Side-chain changes in a minibinder for UPF0758 protein SPJ_1027

An arginine on a target helix gives this site on Streptococcus pneumoniae UPF0758 protein SPJ_1027 a positive charge beside a patch of leucine, isoleucine and methionine. All structures and binding effects described here were computed by a predictive model, and none was measured in a laboratory.

Target sequence: MYSISFQEDSLLPRERLAKEGVEALSNQELLAILLRTGTRQVSVFEIAQKVLNNLSSLTDLKKMTLQELQSLSGIGRVKAIELQAMIELGHRIHKHETLEMESILSSQKLAKKMQQELGDKKQEHLVALYLNTQNQIIHQQTIFIGSVTRSIAEPREILHYAIKHMATSLILVHNHPSGAVAPSQNDDHVTKLVKEACELMGIVLLDHLIVSHSNYFSYREKTDLI

Starting binder sequence: SRLERELRRVARLVFRDRREYFRVEALADELPDSGFQNPGDRRLFFRYRRELERLERRIEREFEELFDLLDEILQ

Predicted starting complex, target first:
């Protein structure tokens, strides 16, 4: 007789998920849902607890082979296969979320990275970052060290590497050793030339950043040049 | 002017050939890069790779011509 009445915390895991949301469930309850059923001798909740008790951490599940999963009481070949597939799918979902965040470029995040690389340099460094269609950086190239000039040579070299690496877009970055980040007339001129050259070739100039140790300027944020 | 017309002509070639490069690259990316199950897929993959190499060389020549024209216009 003694089915236990669960007036307060007696809802089955599926019912608790539906009523209270997935975040309210314990790891045991989540596993019980995934495992579905127990055996004649052992409930699905006991099987889920035994799985968790055999782990030092949840990440151990990812490392378990199909044979190791089957060694756990109440998990046969079919359940082991299903569990491994679910673990792998969860890993891929997390990996996709991480990649989406990394492929989102913001002027602020990129500026912090480039400040660490260039912000304390005593000379101007002009660097080009080359990106593919997925906005992943595929190449970083120091174009020159020293004052930016108005000659065609800098745009030619910048676009040479874009063509060499078959980039679809690029970002220019340089530092001002003075600490001021306002663009000069030469900076504006080079930006216009590179923008025009990029447009001729179907390459996108995404931004031009000027960095110092403490601050940055973004042409995309602050001007209509880009 | 004649140089500016030629510049625009070469720029259009670069733009067109880069678009074609991207198109062929996407087709190659749909095929496995190892462990081919089908000999036809393997031959097609290497055909696309050869076409990409041809386009790269063509685009490099067009790029150099484009900037040679720019240098002449700006001198």
């Amino acid at each position: 007789m003694y089915s236990i009445s669960f007036q307060e915390d007696s809802l089955l895991p599926r019912e608790r998920l539906a009523k209270e949301g997935v975040e309210a469930l314990s790891n045991q309850e989540l596993l019980a849902i995934l495992l579905r059923t127990g055996t004649r001798q052992v409930s699905v909740f006991e099987i889920a607890q035994k799985v968790l008790n055999n782990l030092s951490s949840l990440t151990d599940l990812k490392k378990m082979t199909l044979q190791e999963l089957q060694s756990l009481s109440g998990i046969g070949r079919v359940k082991a296969i299903e569990l491994q597939a679910m673990i792998e799918l969860g890993h891929r979902i997390h990996k996709h979320e991480t990649l989406e965040m990394e492929s989102i470029l913001s002027s602020q995040k990129l500026a912090k990275k480039m400040q660490q690389e260039l912000g304390d340099k005593k000379q101007e460094h002009l660097v080009a970052l080359y990106l593919n269609t997925q906005n992943q950086i595929i190449h970083q190239q120091t174009i020159f060290i020293g004052s930016v000039t108005r000659s065609i040579a800098e745009p030619r070299e910048i676009l040479h590497y874009a063509i060499k690496h078959m980039a679809t877009s690029l970002i220019l970055v340089h530092n001002h050793p003075s600490g001021a980040v306002a663009p000069s007339q030469n900076d504006d001129h080079v930006t216009k030339l590179v923008k025009e050259a990029c447009e001729l070739m179907g390459i996108v100039l995404l931004d031009h950043l000027i960095v110092s140790h403490s601050n940055y300027f973004s042409y995309r944020e602050k001007t209509d040049l880009i | 002017s004649r140089l500016e017309r030629e510049l625009r002509r070469v720029a259009r070639l670069v733009f067109r050939d880069r678009r074609e490069y991207f198109r062929v690259e996407a087709l190659a990316d749909e095929l496995p890069d190892s462990g081919f199950q089908n000999p036809g897929d393997r031959r097609l993959f290497f055909r696309y790779r050869r076409e990409l190499e041809r386009l790269e060389r063509r685009i490099e020549r067009e790029f150099e011509e484009l900037f040679d024209l720019l240098d002449e216009i700006l001198q």

The binder had 75 residues and met the site with two helices. Residues numbered above 75 belong to the target, and lower numbers belong to the binder unless stated otherwise. Each variant was made from the current lead, the best design up to that point.

1. R18I replaced a helix 1 arginine that hydrogen-bonded to the target backbone at A167 and M201 and lay against I203. Predicted binding was greatly weakened relative to the starting design, which remained the current lead. I18 touched M166, and the binder sat in a different pose. A short, branched side chain cannot make those hydrogen bonds, which probably helped hold the helix in place.

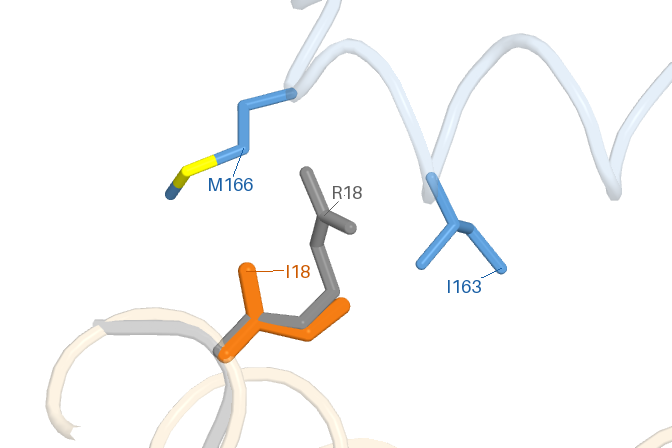
R18I near target I163 and M166, with the old binder laid onto the new pose, the old side chain gray, the new one orange and target residues blue. Each close-up shows one of several predicted models, with close polar atoms joined by dashes; the description keeps to bonds found in a majority of the models.

2. E60W changed a helix 2 glutamate that had no lasting contact with the target. For predicted binding, the change was slightly beneficial, and it was carried forward. W60 rested against H160, I163 and K164, so its broad ring probably covered surface that the glutamate had left open.

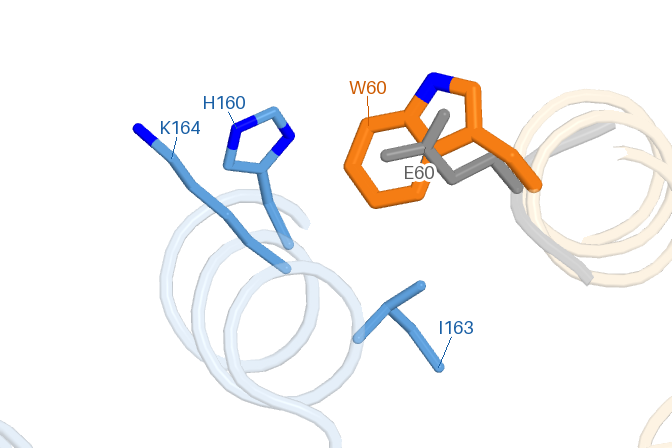
E60W with target H160, I163 and K164.

3. R18Y replaced the arginine that touched I163 and I203 and bonded to the backbone of A167 and M201. The variant was predicted to be a far weaker binder than the current lead, and R18 stayed. Y18 hydrogen-bonded to H160 and touched I163 in a shifted pose. Some contacts formed elsewhere, but A11 left L200, F15 left G202 and Y21 left M166. The rigid ring apparently could not follow the arginine's path to the target backbone.

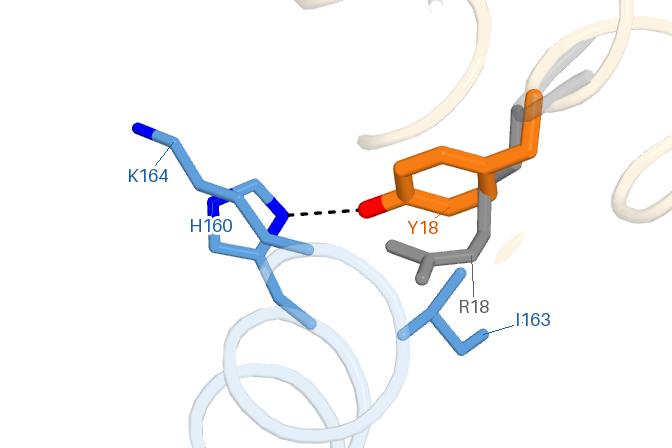
R18Y near target H160, I163 and K164, with the old binder laid onto the new pose.

4. D71V removed a helix 2 aspartate that formed a salt bridge with R156. Carrying it, the binder was expected to bind much like the current lead, and the change was not kept. V71 touched I152 and L7 reached L200, while R18 lost its bond to M201. New nonpolar contact may have offset the lost bridge, or E64 and D68 may have sufficed as partners for R156.

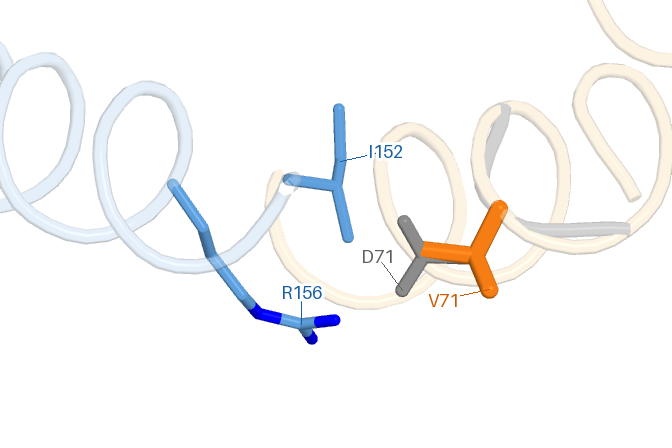
D71V near target I152 and R156, with the old binder laid onto the new pose.

5. F67M/D68Q/D71Y altered a phenylalanine lying against I152, P155, R156 and L159, along with the aspartates paired with R156. Against the current lead, the variant lost on predicted affinity and was set aside. M67 touched only R156, Q68 made no lasting contact, and Y71 met I152. Giving up nonpolar coverage and charge pairing together may have cost too much, but no single change could be blamed.

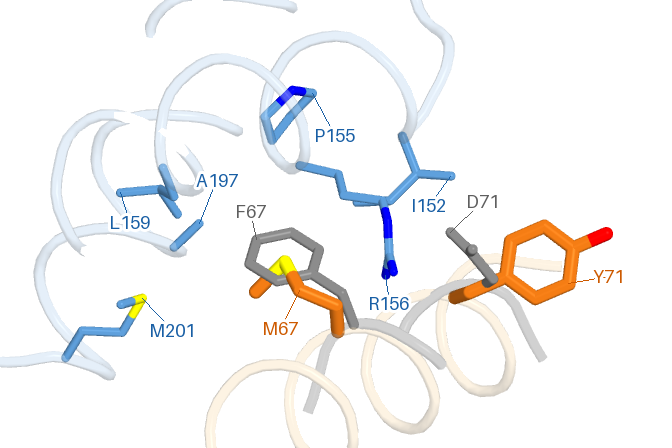
F67M and D71Y with target I152, P155, R156, L159, A197 and M201.

6. I59W/F63T/D68E changed helix 2 where I59 touched I163, F63 lay among R156, L159, H160, I163 and M201, and D68 paired with R156. Modelled binding was essentially unchanged, and the current lead stood. W59 covered H160, I163 and K164, T63 touched I163, and E68 only grazed R156. The pose shifted, with E4 and L7 gaining contacts as A11, V14 and F15 lost them. The added ring may have compensated for the one removed.

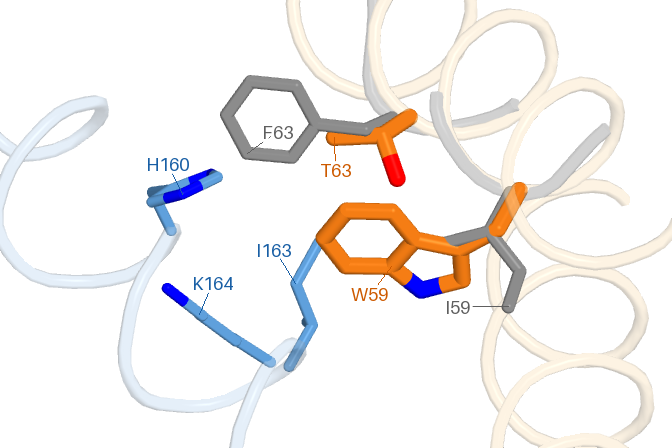
F63T and I59W near target H160, I163 and K164, with the old binder laid onto the new pose.

7. F15R replaced a helix 1 phenylalanine that rested on G202. For predicted binding, the change was strongly beneficial, and the variant became the current lead. R15 lay along L200, M201 and G202 and hydrogen-bonded to the backbone of L200. A target helix gives way to a loop here, and such helix ends often expose carbonyl oxygens. Arginine probably suited the spot by donating a hydrogen bond while its long stem covered nonpolar surface.

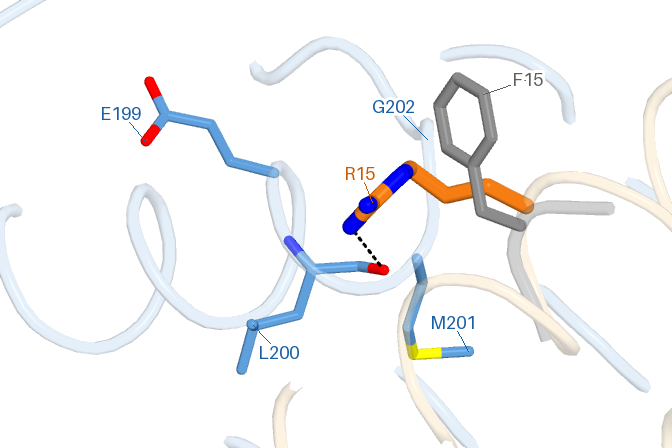
F15R with target E199, L200, M201 and G202.

8. E56Q/W60M/L66A changed helix 2 where E56 touched M166, W60 covered H160, I163 and K164, and L66 met M201. The variant was predicted to be about as effective a binder as the current lead and was not adopted. Q56 kept M166 and bonded to the backbone of K164, M60 kept the tryptophan's partners, and A66 scarcely reached M201. Small gains and losses may have cancelled.

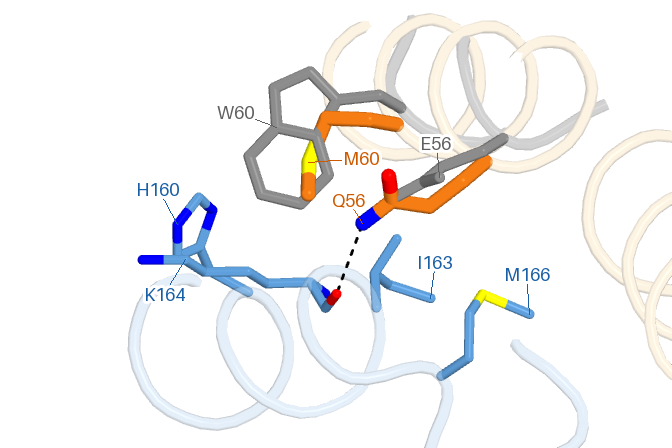
W60M and E56Q with target H160, I163, K164 and M166.

9. E56H/F67M/L74R replaced the glutamate on M166, the phenylalanine on P155, R156 and L159, and a leucine near the binder's end that had no stable contact in the current lead. Carrying these changes, the binder was predicted to bind slightly better, and all three were kept. H56 touched M166 and bonded to the backbone of I163. M67 lay against R156 and hydrogen-bonded to it through its own backbone, while R74 only brushed P155 and L193. The new hydrogen bonds may have helped, although no change was tested alone.

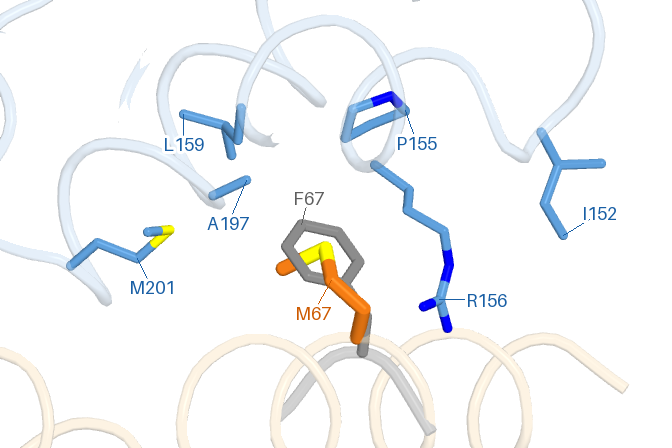
F67M with target I152, P155, R156, L159, A197 and M201.

10. E65R reversed the charge of a helix 2 residue with no regular target partner. The variant roughly tied with the current lead on computed affinity and was not kept. R65 likewise found no partner, which probably explains the tie. A salt bridge appeared between R74 and E154 without evident benefit.

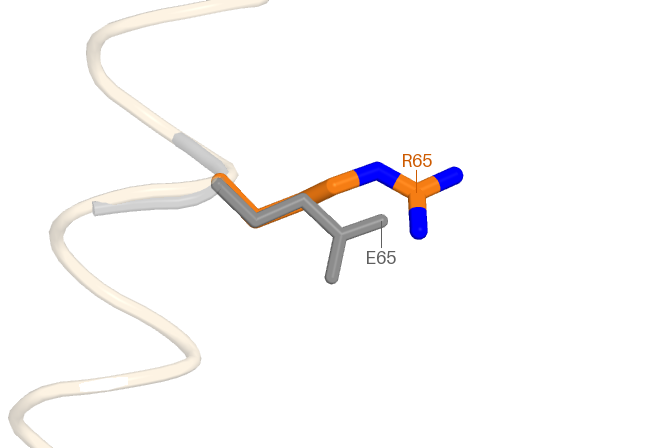
E65R, with no target residue close enough to be drawn.

11. L52A shortened a helix 2 leucine that lay outside the interface. Predicted binding was about unchanged relative to the current lead, which retained L52. The alanine made no lasting contact either, suggesting that the target had little use for bulk here.

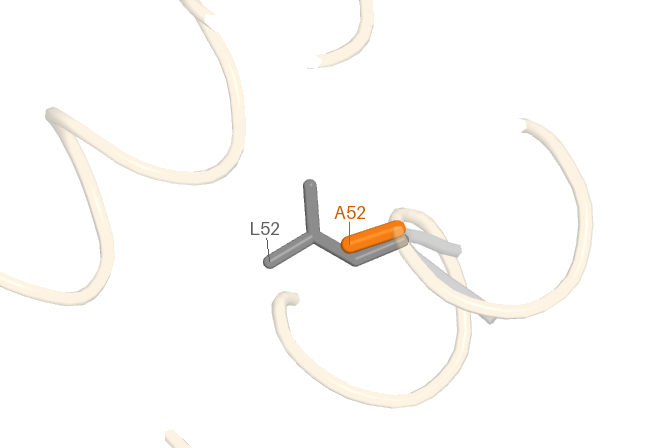
L52A, with no target residue near enough to be shown.

12. M67N replaced the methionine that touched R156 and bonded to it through the binder backbone. For modelled binding, the change was neutral, and M67 stayed. N67 touched R156 and hydrogen-bonded to it through its side chain. The pose shifted, E64 and D68 lost their salt bridges, and D33 gained hydrogen bonds to target R92 and H96. One set of polar contacts seems to have stood in for another.

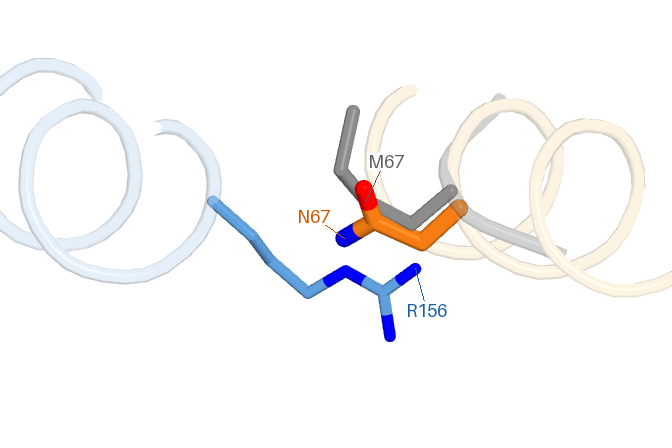
M67N near target R156, with the old binder laid onto the new pose.

13. L70Y enlarged a helix 2 residue that rested on L200. The variant was predicted to be about as good a binder as the current lead and was not carried forward. Y70 kept L200, reached P155 and hydrogen-bonded to E196. The contacts do not explain why these additions brought no gain.

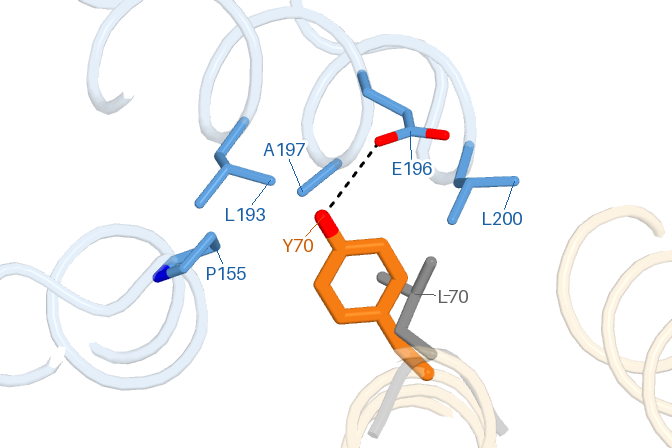
L70Y with target P155, L193, E196, A197 and L200.

14. D68Q, this time alone, neutralized an aspartate paired with R156. With this change, the binder was expected to bind like the current lead, which kept D68. Q68 hardly reached R156 and M67 lost its backbone bond, while R74 paired with E154 and touched P155. The bridge from D68 appeared dispensable, perhaps because E64 and D71 remained.

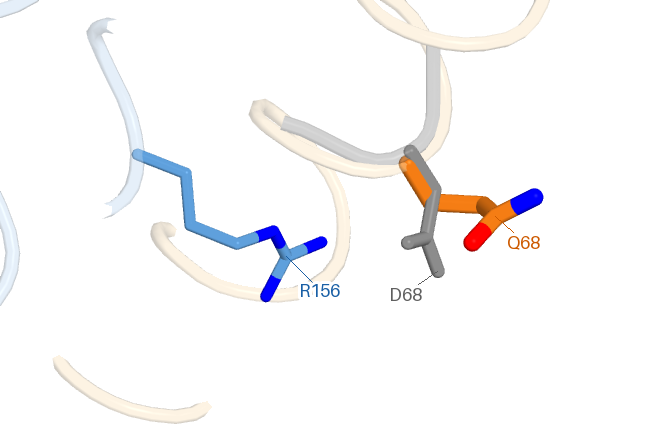
D68Q with target R156.

15. R18M/W60M/E64N replaced the arginine bonded to the backbone of A167 and M201, the tryptophan on H160, I163 and K164, and a glutamate paired with R156. Against the current lead, the variant roughly tied on predicted affinity and was not kept. M18 lay against I163, M166 and I203, M60 kept the tryptophan's partners, and N64 only grazed R156. Flexible, unbranched methionine may have fitted where isoleucine and tyrosine had not. However, this binder also carried R15 and other changes absent from those variants, which may have made R18 easier to spare.

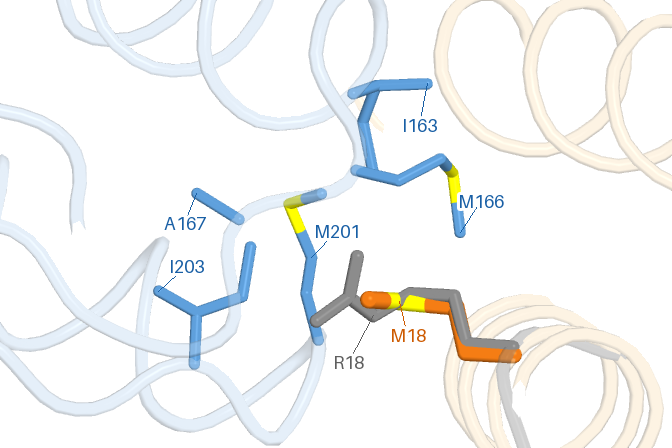
R18M near target I163, M166, A167, M201 and I203, with the old binder laid onto the new pose.

The best design overall was variant 9, which differed from the start by F15R/E56H/W60 in place of E60/F67M/L74R. It was predicted to bind far better than the starting design, and its interface was modelled with confidence.

Final binder sequence: SRLERELRRVARLVRRDRREYFRVEALADELPDSGFQNPGDRRLFFRYRRELERLHRRIWREFEELMDLLDEIRQ

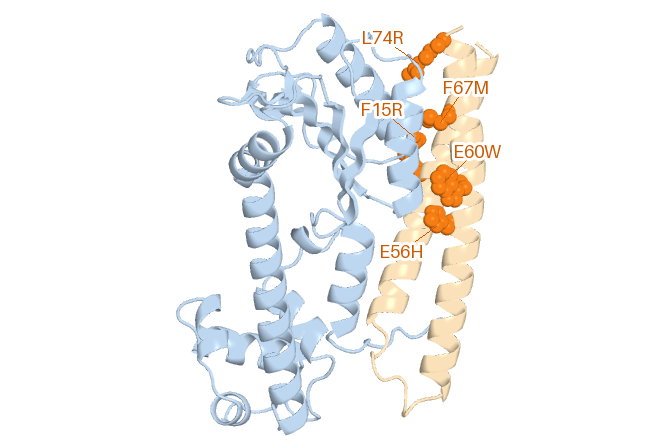
The whole final complex, with the target pale blue, the binder pale orange and the side chains that differ from the start as orange spheres.

On helix 1, the predictions favored long hydrogen-bond donors that reached the target backbone: R15 at L200, which gave the largest gain, and R18 at A167 and M201. Around them, L7, A11 and V14 covered L200 and M201, while Y21 and F22 met M166.

On helix 2, they favored a large nonpolar side chain at position 60 against H160, I163 and K164, with methionine tolerated in place of tryptophan in combined variants. H56 bonded to the target backbone, and I59, F63, L66 and L70 completed the nonpolar face. M67 and the acidic E64, D68 and D71 surrounded R156, although no single salt bridge appeared essential.

The predictions argued against isoleucine or tyrosine at position 18, at least without R15, and against removing the ring at 67 together with the acids at 68 and 71. The changes at positions 52 and 65, outside the interface, offered no predicted advantage.